Scientist: This site mixes greasy helix side chains with acidic and polar loops, so a binder must cover hydrocarbon without stranding charges. It belongs to a Cellvibrionaceae protein containing a methylated-DNA-[protein]-cysteine S-methyltransferase DNA binding domain.

The target sequence is: MINSHPHSHKKSEPPTEPISKEEALYLALSKIPKGKVITYGDLATLAGRPGAARWAGTMLKRLPKDTTLPWHRVINSHGTLSLREYTHRIELQRARLQEEGILFKGDKIPLSIYRW

The starting nanobody is: QVQLQESGGGLVAAGGSLRLSCAASGNIFIFFTMGWYRQAPGKERELVASINNLGFTKYADSVKGRFTISRDNAKNTVYLAMASLKPEDTAVYYCAAVRNLALSLSSISEEDYKYWGQGTQVTVSS

Backbone model:
């Protein structure tokens, strides 16, 4: 028995779902190109919340461990990787950035070269 | 609200090919993970393939190398290209969607998908 008639109950326009602050941040995060980095402040600004760098870090900390979002491309404003609760894997982050062609100078990423 | 409509099913001989399409009404954006599920008679529904908005894919072992999932965000459409079809691929194929804020792929299960199409029959004759 096959039901061939999709049912539509269109009595009014379907609701439009707004983009949440979290979705705006994750969309901005998804756009960072391979081999480039941004700061937490840059991410917050791209997400429409300039000055909210701590909020951006909190959102990155809440990402599931198997995310495909490129959280590793977000670093602090000094060009160094964060050990704080924003991530938990500074060595993984370093390795991914190196695989993408980023050349570290000691513990720092030259922002003049790699900042998107 | 999202409405999903599958098309492209039908009868095909073993070894043949088929391409399923799933069109989404409303605004399916970059935030949705899309999946194809199938259910054969007498069996539980199973994941065939999924694709997130960044293009990361997951396939059931039984279809790897034969099926390809893809998406066209401009047309709000996800596709399943099926090649080297076998009689055991006979099933109703369902398109499904979940709003996946964190773009996880491996932690999404069937129960997370909130939007489902009505299904399209694929029959592979021997």
């Amino acid at each position: 028995m096959i039901n061939s008639h999709p049912h539509s109950h269109k009595k009014s326009e379907p609701p439009t779902e707004p983009i949440s602050k979290e979705e705006a941040l994750y969309l901005a995060l998804s756009k960072i190109p391979k081999g480039k980095v941004i700061t937490y402040g840059d991410l917050a600004t791209l997400a429409g919340r300039p000055g909210a760098a701590r909020w951006a870090g909190t959102m990155l900390k809440r990402l599931p461990k198997d995310t495909t979002l490129p959280w590793h491309r977000v670093i602090n404003s000094h060009g160094t990787l964060s050990l704080r609760e924003y991530t938990h894997r500074i060595e993984l982050q370093r390795a991914r950035l190196q695989e993408e062609g980023i050349l570290f100078k000691g513990d720092k990423i030259p922002l003049s070269i790699y900042r998107w | 609200q999202v409405q999903l409509q599958e098309s492209g099913g039908g009868l095909v001989a073993a070894g043949g090919s088929l391409r399923l399409s799933c069109a989404a009404s409303g605004n399916i954006f970059i935030f949705f993970t899309m999946g194809w599920y199938r259910q054969a008679p007498g069996k539980e529904r199973e994941l065939v393939a999924s694709i997130n908005n960044l293009g990361f894919t997951k396939y059931a072992d039984s279809v790897k190398g034969r099926f390809t999932i893809s998406r066209d965000n401009a047309k709000n459409t996800v596709y399943l290209a099926m090649a080297s079809l076998k009689p055991e691929d006979t099933a109703v194929y369902y398109c499904a969607a979940v709003r996946n804020l964190a773009l996880s792929l491996s932690s999404i299960s069937e129960e997370d998908y909130k939007y489902w199409g009505q299904g399209t029959q694929v029959t592979v004759s021997s």

Colleague: All structures and binding outcomes here are computed, not measured. Numbering runs sequentially along each chain, without antibody conventions. Each trial is compared with the best design so far, the reference.

Scientist: Is binding better after Leu103Met, Ser106Arg and Ser107Leu in CDR3, or not?

Colleague: Not. It's predicted to be far worse. Ser106 originally hydrogen-bonds to the target's Asp66, while Ser107 grazes that aspartate and Leu103 grazes Thr68. The variant finds no reliable pose. Replacing small hydroxyls with bulky groups may crowd this loop, but no single mutation can be blamed.

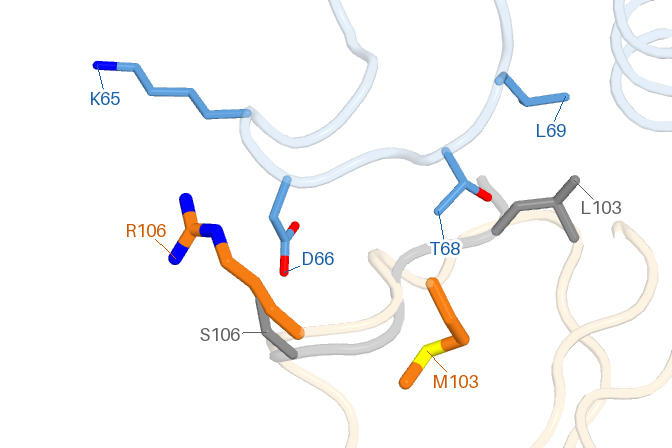
Ser106Arg and Leu103Met are overlaid on the reference pose near target Asp66 and Thr68, with old side chains gray, new ones orange and target residues blue. Here and below, any dashes link polar atoms that lie close in one sampled model; a bond that most other predictions lack is treated as absent in the text.

Scientist: Should Ala102Val, also in CDR3, be avoided?

Colleague: No, it greatly boosts predicted binding and becomes the reference. The backbone hydrogen bond to the target's Thr67 survives, and as the pose shifts, valine settles against Tyr26, Leu63 and Pro64. Its extra methyl groups plausibly cover nonpolar surface there.

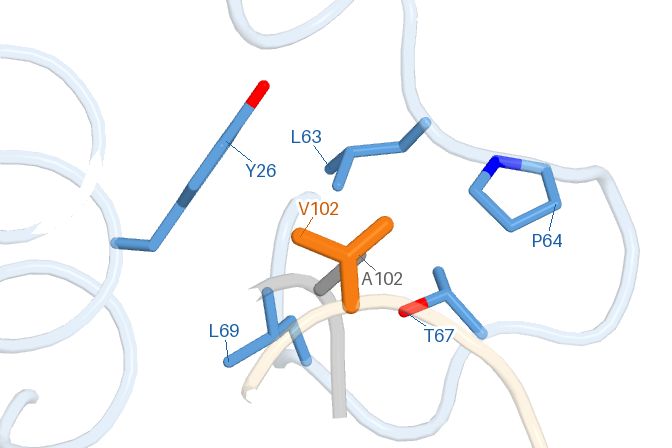
Ala102Val is shown with target Tyr26, Leu63, Pro64 and Thr67.

Scientist: What's the effect of Asn27Ser in CDR1?

Colleague: Negative, and strongly so in the prediction. Asparagine rests against the target's Pro15 and Thr16, whereas serine hydrogen-bonds to Glu17. The pose moves, and the binder's Gln1 and Ile28 lose their contacts with Glu17. The new bond apparently cannot repay those losses.

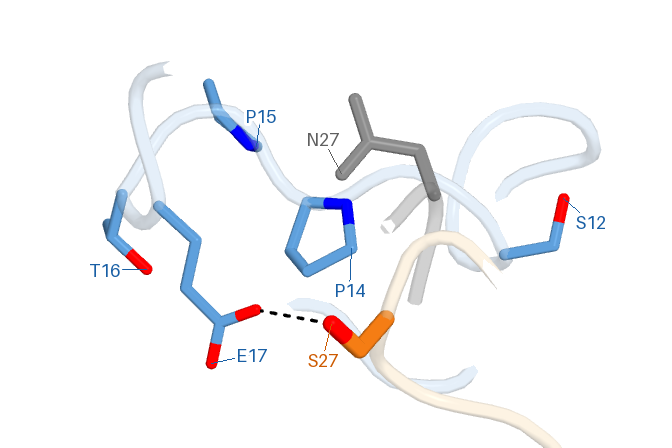
Asn27Ser is shown with target Pro15, Thr16 and Glu17.

Scientist: Would Gly26Glu in CDR1, Phe56Trp in CDR2 and Ser104Ala in CDR3 likely compromise the binder's hold?

Colleague: Yes, severely, by the prediction, which gives no dependable pose. Gly26 has no steady contact in the reference, Phe56 leans on the target's Thr68, and Ser104 hydrogen-bonds to Asp66. Alanine cannot make that side-chain bond, though the larger ring or added charge could also be responsible.

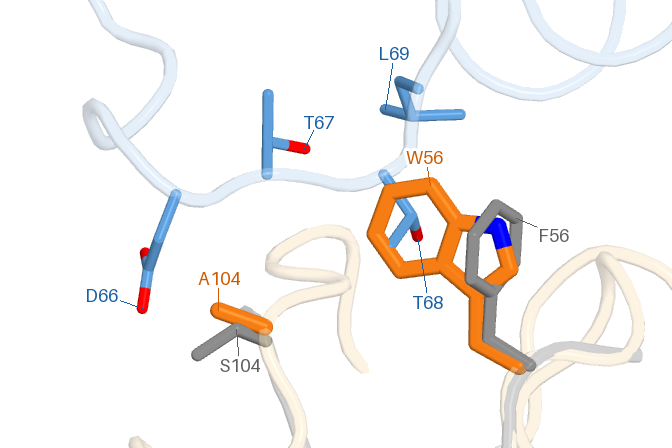
Phe56Trp and Ser104Ala are overlaid on the reference pose near target Asp66 and Thr68.

Scientist: Do Leu101Met and Ser104Arg in CDR3 improve complementarity?

Colleague: No, predicted binding worsens. Leucine lies across the target's helix at Glu23, Tyr26 and Leu27, while methionine retains only Tyr26. Arginine stays against Asp66 and hydrogen-bonds to its backbone, without forming a salt bridge. The binder's Val102 gains contact with target Leu69, but reduced helix coverage may outweigh that.

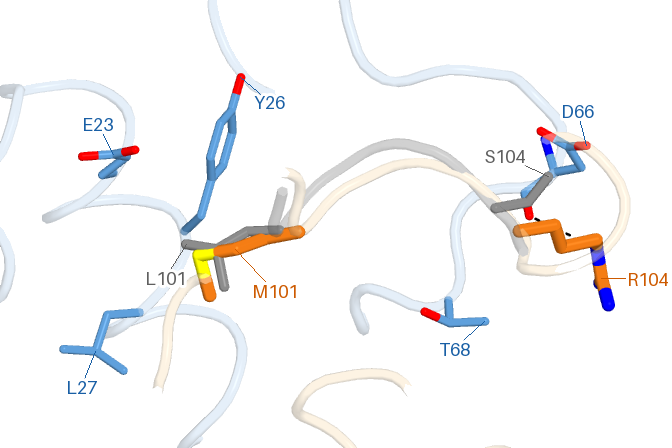
Leu101Met and Ser104Arg are shown with target Glu23, Tyr26, Leu27 and Asp66.

Scientist: Is binding better after Asn52Lys in CDR2, or not?

Colleague: Not. The prediction is far worse, with no convincing placement. Asparagine hydrogen-bonds to the target's Thr68, and the longer, charged lysine may be unable to replace it among this reference's neighbouring side chains.

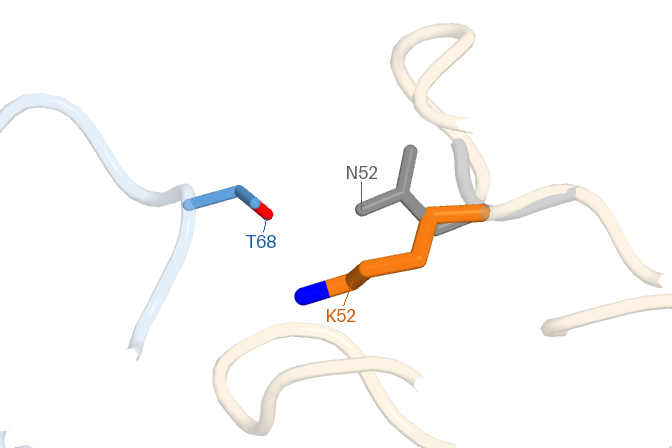
Asn52Lys is overlaid on the reference pose beside target Thr68.

Scientist: Should Val102Lys and Lys114Asp in CDR3 be avoided?

Colleague: As a pair, yes: predicted binding drops sharply and the pose becomes uncertain. Valine nestles among the target's Tyr26, Leu63 and Pro64, probably a costly place to bury a charge. Lys114 has no stable target contact, although reversing its charge could disturb the binder itself.

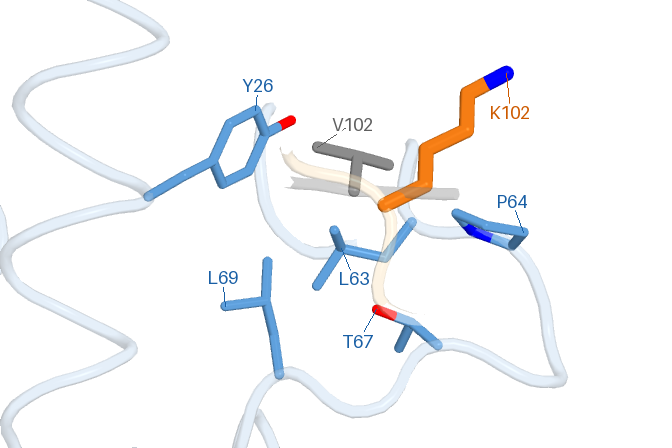
Val102Lys is overlaid on the reference pose near target Tyr26, Leu63 and Pro64.

Scientist: What's the effect of Ile28Val and Phe31Leu in CDR1?

Colleague: Positive, as modelled, and both enter the reference. Position 28 moves from the target's Glu17 to Ile19, a natural hydrophobic partner. Leu31 only brushes Ile19, Glu23 and Leu27, where phenylalanine sat firmly. The binder's Ser107 gains a hydrogen bond to Asp66, while Gln1 loses its bond to Glu17. Smaller side chains may let the binder seat better, though neither mutation is isolated.

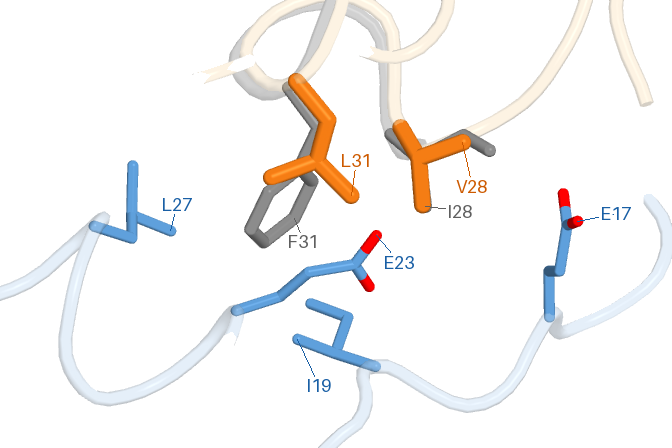
Phe31Leu and Ile28Val are shown with target Glu17, Ile19, Glu23 and Leu27.

Scientist: Would Asn52Lys and Phe56Ser in CDR2, with Val102Ala in CDR3, likely compromise the hold?

Colleague: Unlikely; the hold is predicted to tighten, and this becomes the reference. Lys52 only skims the target's Thr68, and Ser56 lets go of it. The binder's Leu54 leaves Thr68 and Leu69 and picks up Lys31, while Asn53 gains a hydrogen bond to Ser30. Ala102 gives up target Leu63 but keeps Tyr26, Pro64 and the backbone bond to Thr67. Target Glu23 loses the binder's Leu101 but meets Leu31 more firmly.

CDR2 seems to trade the loop for the helix. Asn52Lys alone fares badly earlier, and valine earlier beats alanine, so these preferences evidently depend on the surrounding residues.

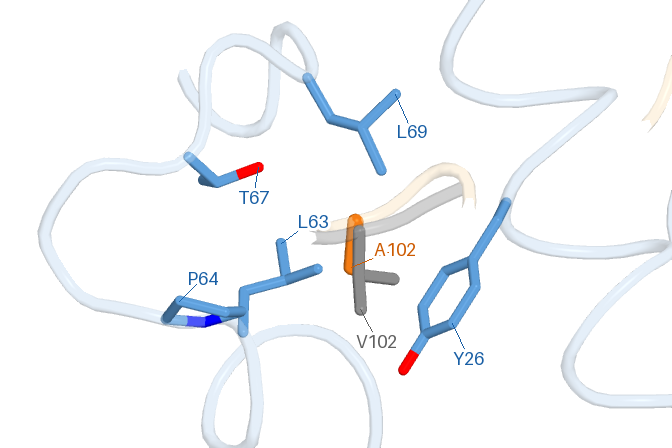
Val102Ala is shown with target Tyr26, Leu63, Pro64 and Thr67.

Scientist: Does Leu101Arg in CDR3 improve complementarity?

Colleague: No, computed binding worsens greatly, leaving no trustworthy pose. Leucine covers the target's Tyr26 and Leu27. Arginine's long, charged side chain presumably suits that hydrophobic patch poorly.

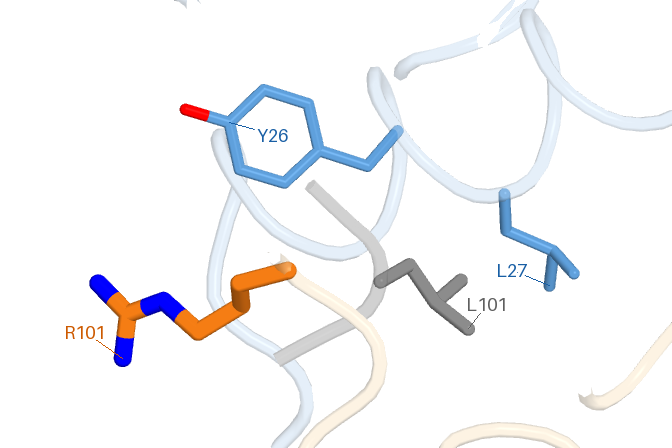
Leu101Arg is overlaid on the reference pose beside target Tyr26 and Leu27.

Scientist: Is binding better after Arg99Tyr and Leu101Phe in CDR3, or not?

Colleague: Not. It's expected to be much worse, with no settled arrangement. Arg99 forms salt bridges with the target's Glu17 and Glu23 and hydrogen-bonds to the Pro18 backbone. Tyrosine cannot supply that charge. Phenylalanine stays hydrophobic but may fit Tyr26 and Leu27 differently from leucine; the effects cannot be separated.

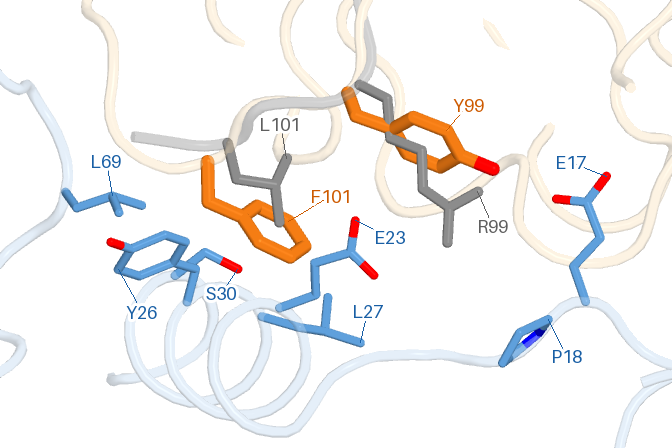
Leu101Phe and Arg99Tyr are overlaid on the reference pose near target Glu17, Glu23, Tyr26 and Leu27.

Scientist: Should Leu31Thr in CDR1 and Leu101Glu in CDR3 be avoided?

Colleague: Together, yes: modelled binding falls steeply, and no clear pose emerges. The binder's Leu31 covers target Ile19, Glu23 and Leu27, and Leu101 covers Tyr26 and Leu27. Both replacements are more polar, probably weakening that hydrophobic seal, and glutamate could also repel Glu23.

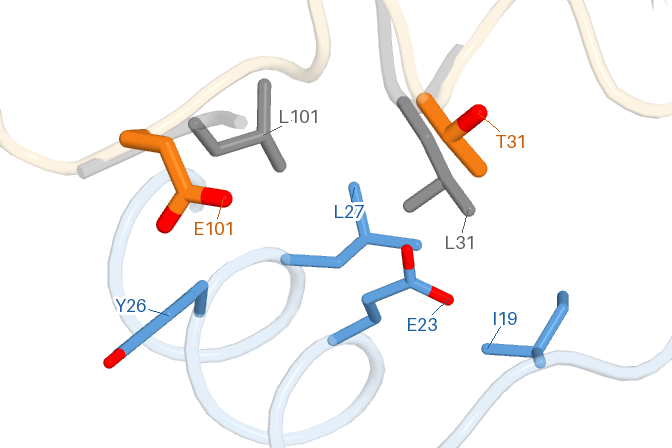
Leu31Thr and Leu101Glu are overlaid on the reference pose near target Ile19, Glu23, Tyr26 and Leu27.

Scientist: What's the effect of Leu54Tyr in CDR2 with Leu101Asn and Ser107Asp in CDR3?

Colleague: Negative, heavily so in the prediction, with the placement unresolved. Tyrosine adds bulk where leucine meets the target's Ser30 and Lys31. Asparagine brings a polar group to Tyr26 and Leu27, and aspartate replaces a hydrogen-bond donor to Asp66 with a like charge. Any of these could hurt.

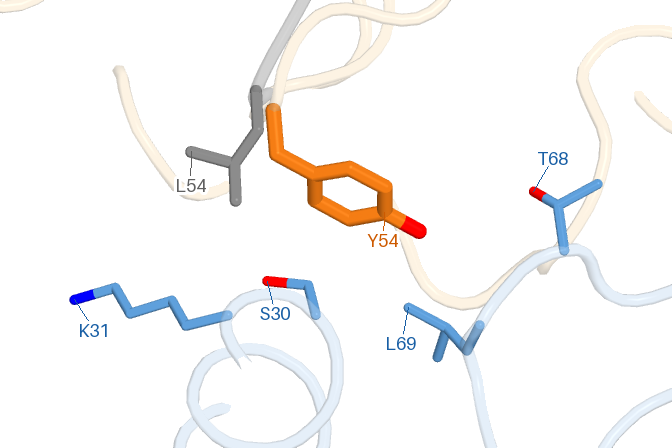
Leu54Tyr is overlaid on the reference pose near target Ser30 and Lys31.

Scientist: Would Arg99Thr and Ala102Gly in CDR3 likely compromise the hold?

Colleague: Yes, the predicted loss is large, and no credible pose remains. Threonine cannot reproduce the salt bridges to the target's Glu17 and Glu23. Glycine removes the methyl against Tyr26 and Pro64 and may loosen the backbone that bonds to Thr67. Their shares are unknown.

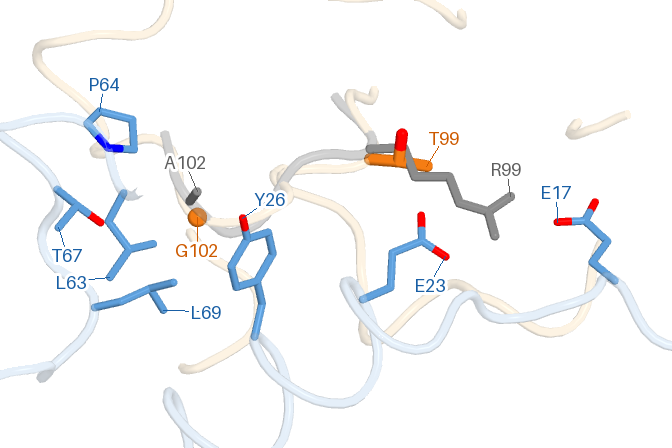
Ala102Gly and Arg99Thr are overlaid on the reference pose near target Glu17, Glu23, Tyr26 and Pro64.

Scientist: Does Asn53Met in CDR2 improve complementarity?

Colleague: No, predicted binding is far worse, without a well-defined pose. Asparagine hydrogen-bonds to the target's Ser30, and methionine is a poor substitute for its amide. As the only mutation, it suggests that this polar contact matters, though added length might contribute.

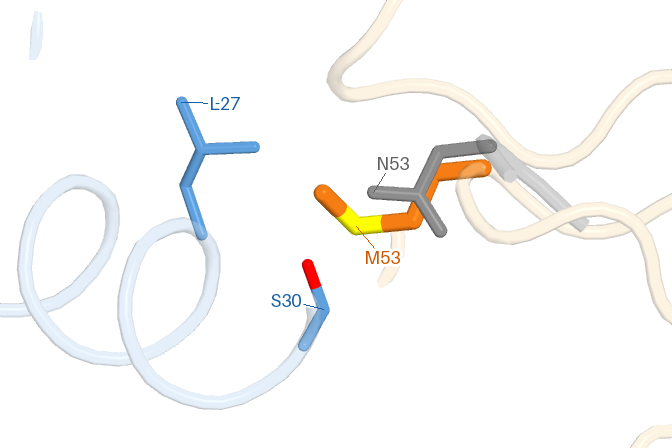
Asn53Met is overlaid on the reference pose beside target Leu27 and Ser30.

Scientist: Which design comes out best overall?

Colleague: The one carrying Ile28Val, Phe31Leu, Asn52Lys and Phe56Ser, with position 102 back at alanine. It is predicted to bind far better than the start, and its modelled interface is confident.

Its sequence is: QVQLQESGGGLVAAGGSLRLSCAASGNVFILFTMGWYRQAPGKERELVASIKNLGSTKYADSVKGRFTISRDNAKNTVYLAMASLKPEDTAVYYCAAVRNLALSLSSISEEDYKYWGQGTQVTVSS

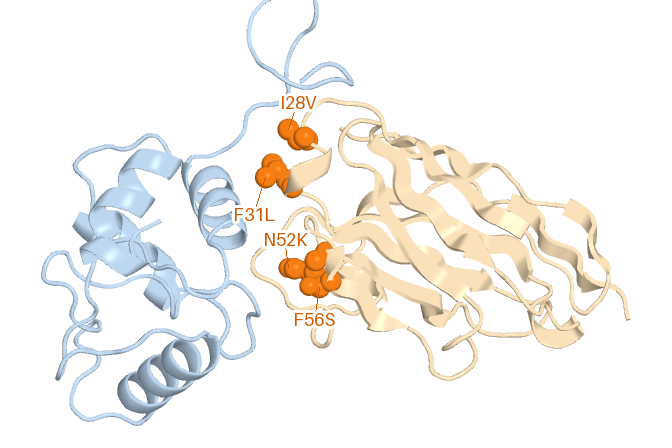
The whole final complex shows the target in pale blue and the binder in pale orange, with side chains that differ from the start as orange spheres.

Scientist: So what does this target want from a binder?

Colleague: The predictions favor aliphatic side chains over its hydrophobic surface: the binder's Val28, Ile30, Leu31 and Leu101 cover target Ile19, Tyr26 and Leu27, and Leu54 meets Ser30 and Lys31. Position 102 suits alanine or valine, depending on context, with its backbone bonded to target Thr67.

Around that, they favor the binder's Arg99 between target Glu17 and Glu23, Asn27 beside Thr16 and Glu17, Asn53 at Ser30, and serines at 104 and 107 facing Asp66. They disfavor charge at binder positions 101 and 102, replacing either asparagine, losing Arg99, and bulky or acidic replacements for the serines. Evidence is firmest for Asn27, Asn53 and Leu101, where single mutations isolate the effect; the other cautions rest on combinations.